# Editing a minibinder against a Bacillaceae 3D domain-containing protein

The surface covered by the binder consisted mostly of loops, flanked by short stretches of strand and helix, on a 3D domain-containing protein from Bacillaceae. It offered exposed backbone, a patch of tyrosine, leucine and methionine side chains, and several lysines. The 73-residue binder met it with two helices and a proline-rich C-terminal tail. All structures and binding outcomes here were predicted, and none were measured.

Target sequence: MAKAKEEEKAREIAKAKEEEKAREIAKAKEEERAKEVSKNNIESAKRELTVVATAYTADPSENGTYGGRVLTAMGHDLTANPNMRIIAVDPKVIPLGSKVWVEGYGEAIAGDTGSAIKGNRIDVLMGSKSKAMNWGRQTVKVKIL

Starting binder: GPETPEERRARIYRDYVKPKFQELFALLQEAQARAEEEGSEEGRREADAIRAEMTAMALEAEARGLAPPPHRQ

Backbone model:
């Protein structure tokens, strides 16, 4: 009686572990597939630019506000989403809404503008002033996806 | 007190401009996904047209003094 019950529990535990492993394998396979799609998009990018990139934060000391909130040109609420992967661009150079890849920053949306962000110049959003200072001012590639 | 000109511009942006950007961006995400997944030339053209419209809207809002204040750099 006690031995058979222990064996039944062991089978149930083993089955649960196999099901969990199967779910983890499926999740890892989906993640690998998503990484491959992203890699292919970057390699087939429509246009490539070289830009000077600085960084900014959602701090009101760096930005003006609408109704007490720091908004992007497209209306994203950066006060609520300070770690959003978004960049400021010159819309005449990189159309707003463009999906981009920025060397050293990753994939982002061209969703903002800035008074000094003209030509081959961008500003990348960082979640903190420390991260923005560490980014500094760099010349990087941008691929418009 | 009475609404300042800056408060009026912020209200007009919030009520009329921002929702249209949000609508267009959602449509853009869908068109971009179709272009990427299906290899659809029509999806790519639709996405390009939406980005052009959003860019034109942003430039128009800026010209009318309705754009959100730009960040200081």
């Amino acid at each position: 009686m006690a031995k058979a019950k222990e064996e039944e529990k062991a089978r149930e535990i083993a089955k649960a572990k196999e099901e969990e492993k199967a779910r983890e394998i499926a999740k890892a396979k989906e993640e690998e597939r998503a990484k491959e799609v992203s890699k292919n998009n970057i390699e087939s990018a429509k246009r490539e630019l070289t830009v000077v990139a600085t960084a900014y934060t959602a701090d009101p000391s760096e930005n003006g506000t609408y109704g007490g909130r720091v908004l992007t040109a497209m209306g994203h609420d950066l006060t609520a989403n300070p770690n959003m992967r978004i960049i400021a661009v010159d819309p005449k150079v990189i159309p707003l809404g463009s999906k981009v890849w920025v060397e050293g920053y990753g994939e982002a949306i061209a969703g903002d503008t800035g008074s000094a962000i003209k030509g081959n110049r961008i500003d990348v959003l960082m979640g903190s002033k420390s991260k923005a200072m560490n980014w500094g001012r760099q010349t990087v590639k941008v691929k418009i996806l | 007190g009475p609404e300042t000109p800056e408060e009026r511009r912020a209200r007009i942006y919030r009520d009329y401009v921002k929702p249209k950007f949000q609508e267009l961006f959602a449509l853009l995400q869908e068109a971009q996904a179709r272009a990427e997944e299906e290899g659809s030339e029509e999806g790519r053209r639709e996405a390009d047209a939406i980005r052009a419209e959003m860019t034109a809207m942003a430039l128009e809002a800026e010209a009318r003094g309705l754009a959100p204040p730009p960040h200081r750099q």

Each design was made from the incumbent, the best design up to that point, and compared with it. Residues belong to the binder unless labelled as the target's.

## Design 1: Arg51 to Gln

On this prediction, changing Arg51 to Gln would leave binding about the same. In helix 2, the arginine had rested on target Gly97 and Ser98, close to the like charge of target Lys46. Glutamine removed that charge and hydrogen-bonded to target Ser98 and the Leu96 backbone. However, Asp48 lost its salt bridge to target Lys46 and Thr55 its backbone hydrogen bond, which may have offset the gain. The starting binder remained the incumbent.

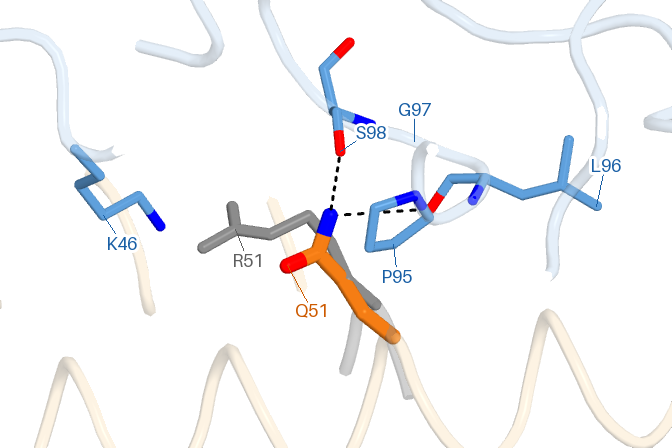
Arg51 to Gln near target Lys46, Leu96 and Ser98, with the old side chain gray, the new one orange and target residues blue. Only one of the repeated predictions is pictured each time, with dashes for its possible hydrogen bonds; the text follows the consensus of the predictions, so the two can differ.

## Design 2: Glu36 to Asp, Pro69 to Tyr, His71 to Arg

Changing Glu36 to Asp, Pro69 to Tyr and His71 to Arg seemed to hurt predicted binding. In helix 1, the shorter aspartate lost the salt bridge to target Lys99. In the tail, Tyr69 lay on target residues 113–115 instead of 64–66, while Arg71 lacked the histidine's hydrogen bonds to target Asp123 and the Thr113 backbone. Any of these could have contributed, and none of the edits was kept.

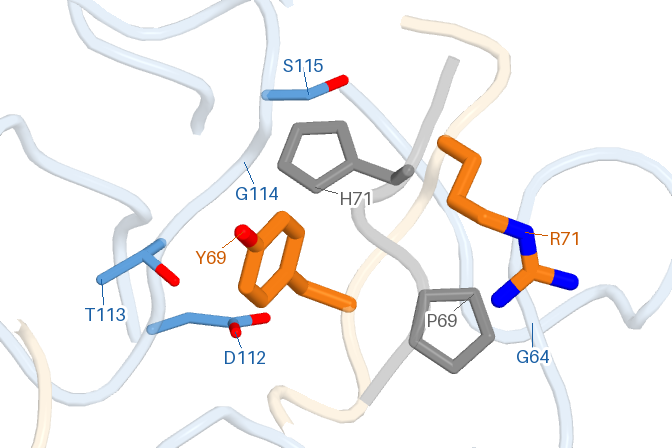
His71 to Arg and Pro69 to Tyr near target Gly64 and Thr113 to Ser115, with the old binder laid onto the new pose.

## Design 3: Thr55 to Ser

By the model's reckoning, changing Thr55 to Ser gave a stronger binder. Serine kept the hydrogen bond from helix 2 to the target Leu96 backbone but, lacking threonine's methyl group, no longer pressed on target Pro91. Phe21 and Met54 both gained contact with target Leu96, suggesting that the helices settled differently, although some contacts elsewhere were lost. This design became the incumbent.

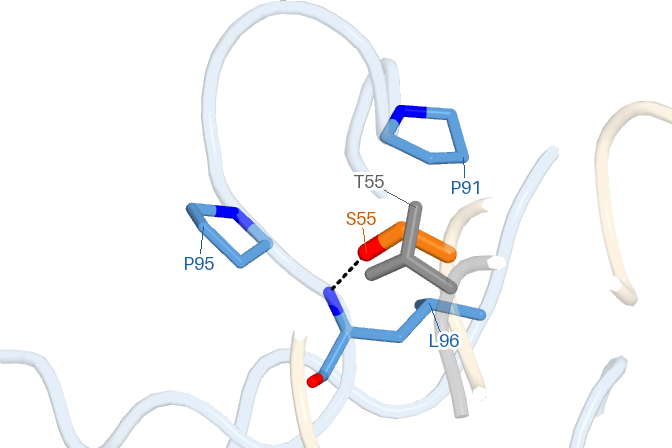
Thr55 to Ser beside target Pro91, Pro95 and Leu96.

## Design 4: Leu59 to Tyr, Pro70 to Leu

Changing Leu59 to Tyr and Pro70 to Leu was predicted to make little difference. In helix 2, tyrosine preserved the packing on target Pro91 and Lys92 and added a hydrogen bond to target Asp90. Leu70 lay against target Thr113 and Gly114, where the proline had only skimmed the surface. The added contacts brought no clear benefit, and the incumbent stood.

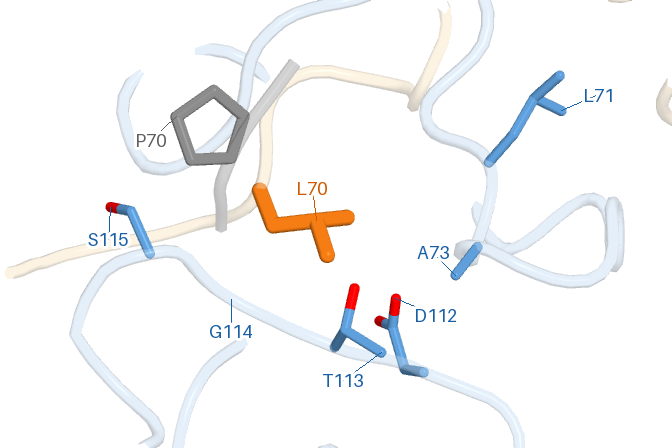
Pro70 to Leu near target Thr113, Gly114 and Ser115.

## Design 5: Leu59 to Met

The change of Leu59 to Met seemed to do little for modelled binding. Methionine covered target Pro91 and Lys92 as leucine had. Together with the tyrosine result, this suggested a position tolerant of several large, mostly nonpolar side chains. Leu59 was retained.

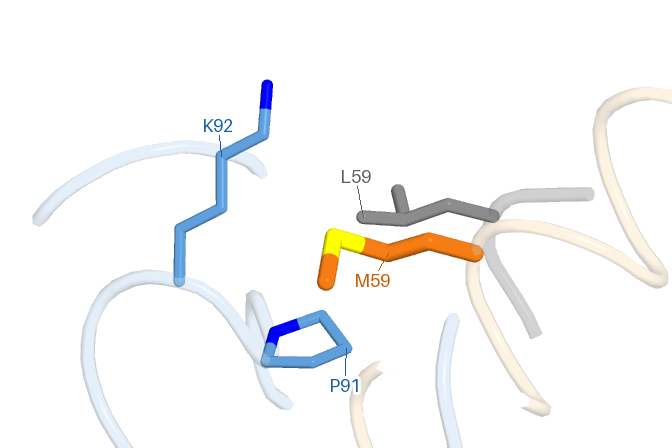
Leu59 to Met beside target Pro91 and Lys92.

## Design 6: Ala10 to Arg, Lys18 to Arg

With Ala10 to Arg and Lys18 to Arg, both in helix 1, the binder was computed to be stronger than the incumbent. Arg10 lay on target Tyr66, as the alanine had. Arg18 kept the lysine's contact with target Gly75, reached target Leu71 and hydrogen-bonded to the Gly75 backbone. Arginine's broad guanidinium group suits exposed carbonyls, which may explain the gain, though neither edit was tested alone. Both were carried forward.

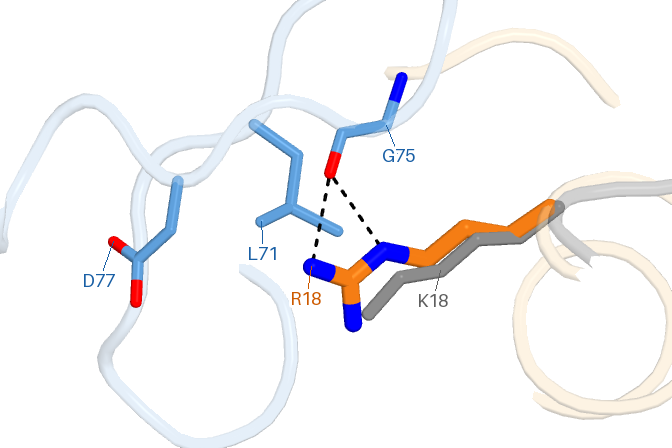
Lys18 to Arg near target Leu71, Gly75 and Asp77.

## Design 7: Phe21 to Ile, Gln73 to Phe

On this prediction, changing Phe21 to Ile and Gln73 to Phe would weaken binding. From helix 1, Phe21 had spanned target Met74 and Leu96, whereas isoleucine reached only Met74. At the tail's end, Phe73 rested on target Glu62 and could not reproduce glutamine's hydrogen bonds to target Thr54 and Asp123. Tyr13 also lost hydrogen bonds to the target backbone. Both edits were dropped.

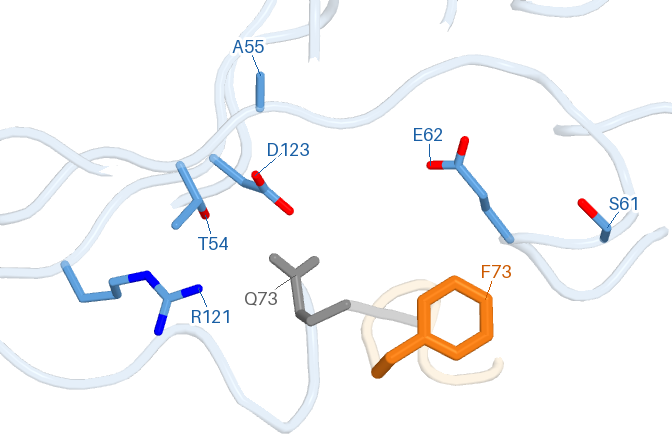
Gln73 to Phe near target Thr54, Glu62 and Asp123.

## Design 8: Phe21 to Leu, Ser55 to Glu

Changing Phe21 to Leu and Ser55 to Glu appeared to hurt predicted binding severely. Leucine, like isoleucine, touched target Met74 but missed Leu96. Glu55 kept a hydrogen bond to the target Leu96 backbone, but put a larger, normally charged group against nonpolar target Pro95 and Leu96. Phe25 left target Met74, and Tyr13 again lost backbone hydrogen bonds, suggesting that helix 1 had been disturbed. The incumbent was unchanged.

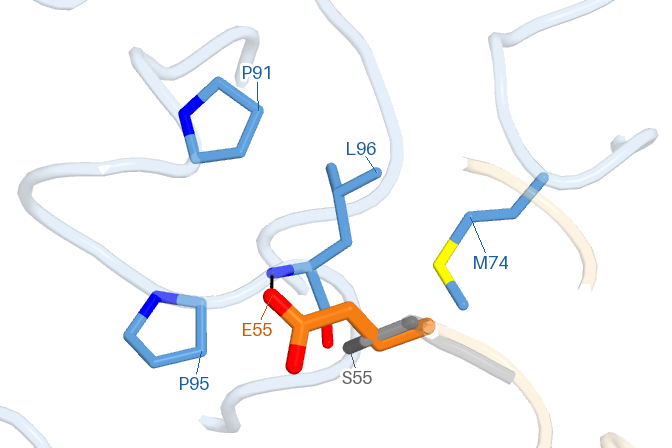
Ser55 to Glu near target Pro91, Pro95 and Leu96, with the old binder laid onto the new pose.

## Design 9: Ala58 to Gly, Ala67 to Leu, Pro69 to Ser

The model rated the variant with Ala58 to Gly, Ala67 to Leu and Pro69 to Ser a stronger binder. In the tail, Leu67 traded a backbone hydrogen bond with target Tyr66 for packing on target Ala73, which Tyr13 now also touched. Gly58 in helix 2 largely gave up contact with target Leu96, and Ser69 did the same with target Gly64 and Tyr66. Better cover of target Ala73 may have helped, but the contacts only partly explained the result. All three edits entered the incumbent.

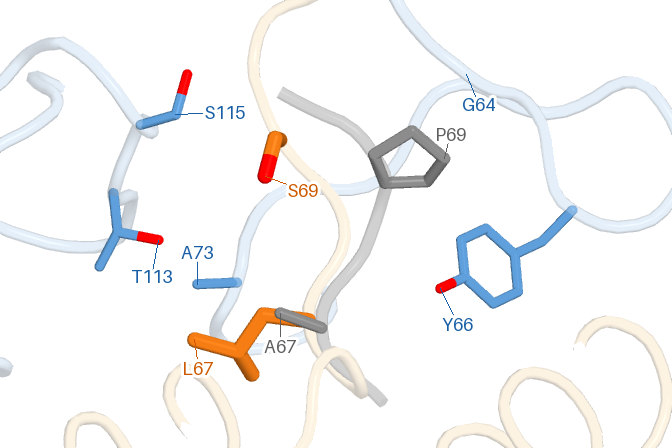
Pro69 to Ser and Ala67 to Leu near target Gly64, Tyr66 and Ala73.

## Design 10: Phe21 to Val, Glu62 to Ala

Changing Phe21 to Val and Glu62 to Ala was predicted to make binding far weaker, and the binder could not be placed reliably. Phe21 had covered target Ala73, Met74 and Leu96, a span probably beyond valine. Alanine could not form the salt bridge that Glu62 had made from helix 2 to target Lys118. Neither edit was kept.

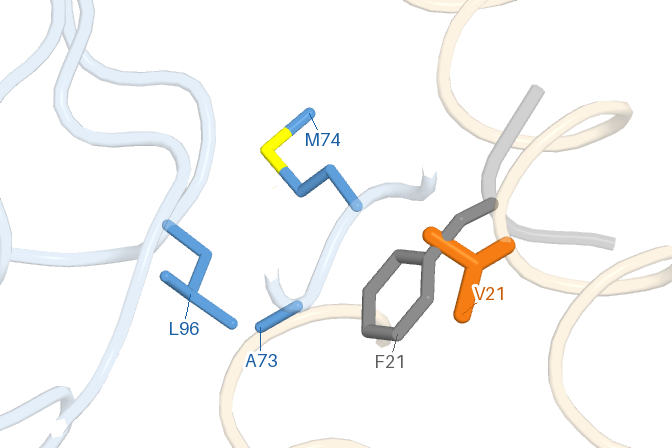
Phe21 to Val with target Ala73, Met74 and Leu96.

## Design 11: Arg44 to Leu, Glu62 to Val, Pro68 to Glu

The combination of Arg44 to Leu, Glu62 to Val and Pro68 to Glu seemed to do great harm to modelled binding. Position 44, in helix 2, had no consistent target contact before or after. Val62 exchanged the salt bridge with target Lys118 for packing on target Gly114 and Ser115. Pro68 had nestled against target Tyr66, Leu71 and Ala73, but glutamate made no lasting contact. The lost ion pair and nonpolar packing were both plausible causes, and the design was set aside.

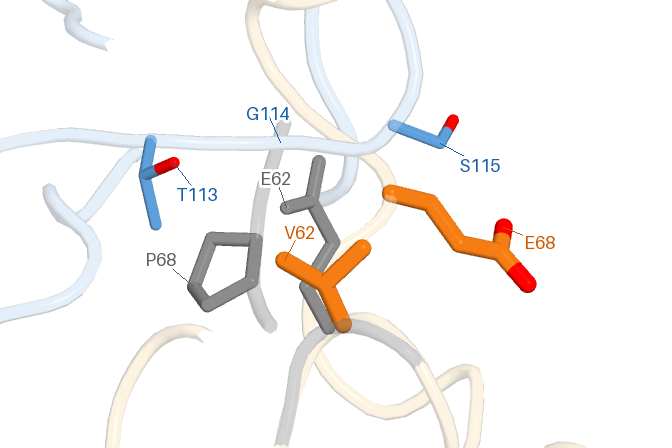
Pro68 to Glu and Glu62 to Val with target Thr113, Gly114 and Ser115, the old binder laid onto the new pose.

## Design 12: Arg10 to Ala, Arg18 to Phe, Met54 to Phe

By the model's reckoning, changing Arg10 to Ala, Arg18 to Phe and Met54 to Phe gave a much weaker binder, with no dependable binding arrangement. The arginines had hydrogen-bonded to the backbone of target Thr65 and Gly75, which neither replacement side chain could do. Met54 had lain on target Leu96, where a rigid ring might fit poorly. Earlier designs had accommodated Ala10, making the two phenylalanines the likelier causes. The incumbent stood.

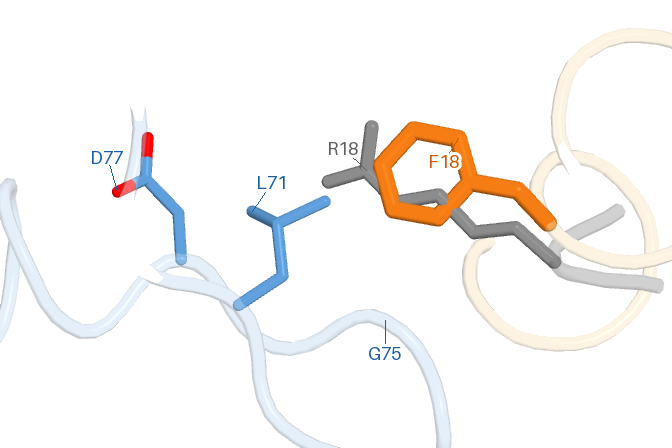
Arg18 to Phe with target Leu71, Gly75 and Asp77.

## Design 13: Arg72 to Phe

On this prediction, changing Arg72 to Phe would leave binding essentially unaltered. The tail arginine had only grazed target Glu62 and Asp123, and phenylalanine likewise just brushed target Glu62. Such slight contact probably explained the tolerance for very different chemistry. Arg72 was retained.

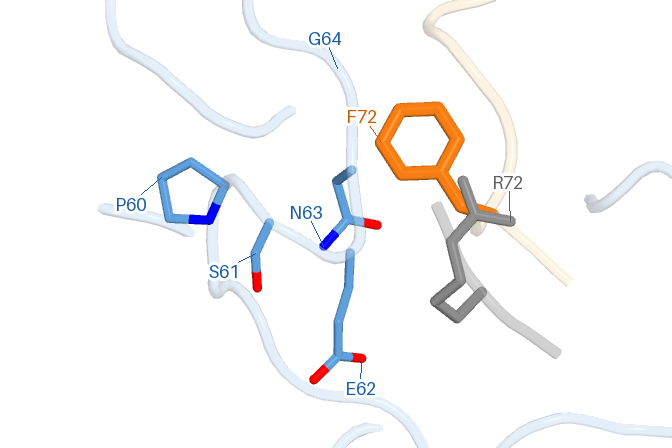
Arg72 to Phe near target Ser61, Glu62 and Asn63.

## Design 14: Arg51 to Tyr

The change of Arg51 to Tyr seemed to hurt computed binding. Tyrosine removed the like charge near target Lys46 and lay on target Ser98, Lys99 and Ile109. The binder shifted, however, and both Arg10 and Tyr13 lost contact with target Tyr66. Since glutamine had been tolerated earlier, the ring's bulk was a likelier cause than the loss of charge. The edit was dropped.

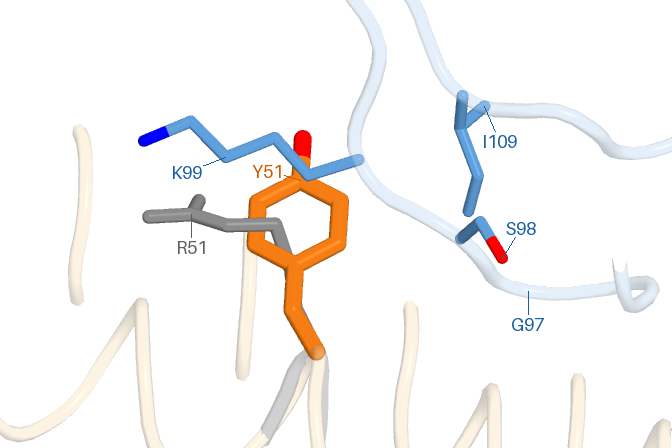
Arg51 to Tyr near target Ser98, Lys99 and Ile109, with the old binder laid onto the new pose.

## Design 15: Glu36 to Asp, Ser55 to Thr

The variant with Glu36 to Asp and Ser55 to Thr was modelled as about as good a binder as the incumbent. Aspartate again lost the salt bridge to target Lys99, which therefore appeared dispensable here. Threonine kept the hydrogen bond to the target Leu96 backbone and touched target Pro91 and Pro95. Serine's earlier advantage may thus have depended on the surrounding sequence. The incumbent was kept.

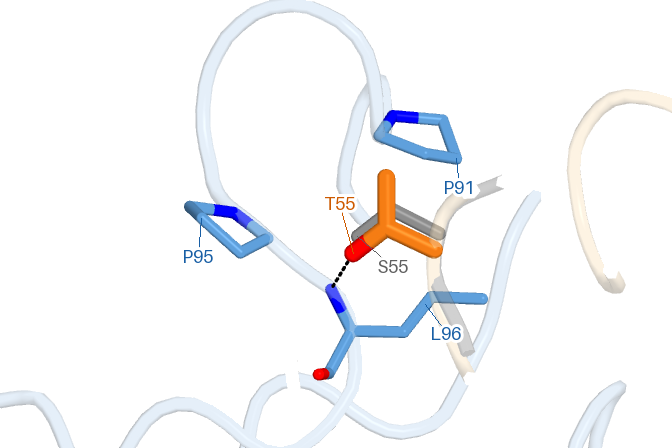
Ser55 to Thr beside target Pro91, Pro95 and Leu96.

## Design 16: Phe21 to Val, Gln22 to Trp, Phe25 to Ile

Changing Phe21 to Val, Gln22 to Trp and Phe25 to Ile was predicted to weaken binding greatly, leaving the binder's position uncertain. The two helix 1 phenylalanines had flanked target Met74, with Phe25 also reaching target Ile109. Smaller, branched side chains probably could not cover this patch, and tryptophan added bulk where Gln22 had scarcely met target Met74 and Gly75. None of the edits was carried forward.

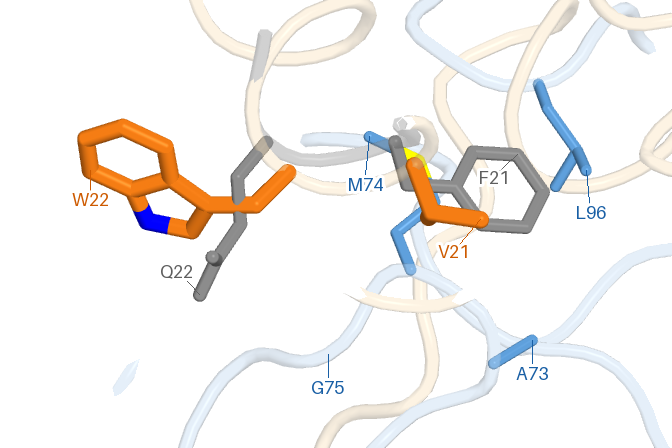
Gln22 to Trp and Phe21 to Val near target Met74, Gly75 and Leu96, with the variant laid onto the earlier design's pose.

## The final design and what the target favored

Design 9 was the best overall, with a confidently modelled interface and far better predicted binding than the start. It carried Ala10 to Arg, Lys18 to Arg, Thr55 to Ser, Ala58 to Gly, Ala67 to Leu and Pro69 to Ser.

Final binder: GPETPEERRRRIYRDYVRPKFQELFALLQEAQARAEEEGSEEGRREADAIRAEMSAMGLEAEARGLLPSPHRQ

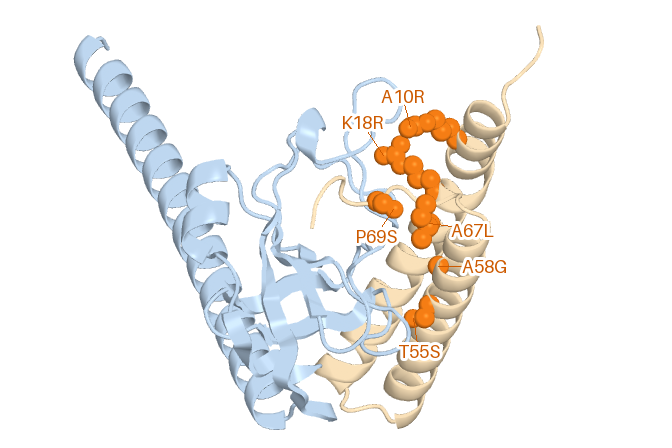
The final complex, with the target pale blue, the binder pale orange and side chains that differ from the start as orange spheres.

The predictions favored nonpolar cover of target Ala73, Met74 and Leu96 and their neighbors, supplied by aromatic Phe21 and Phe25 along with Met54, Leu67 and Pro68. Every design that replaced Phe21 fared worse, although each also carried other edits. Around this patch, they favored hydrogen bonds to exposed target backbone from Arg10, Tyr13, Arg18 and a small hydroxyl side chain at 55. An acid at 62, opposite target Lys118, also appeared valuable. Positions 59 and 72 were tolerant, and the salt bridge from 36 seemed optional.

The predictions argued against an aromatic ring at 51 and, on the less certain evidence of combined edits, against smaller side chains at 21 and 25, phenylalanine at 18 or 54, glutamate at 55 or 68, and loss of the acid at 62.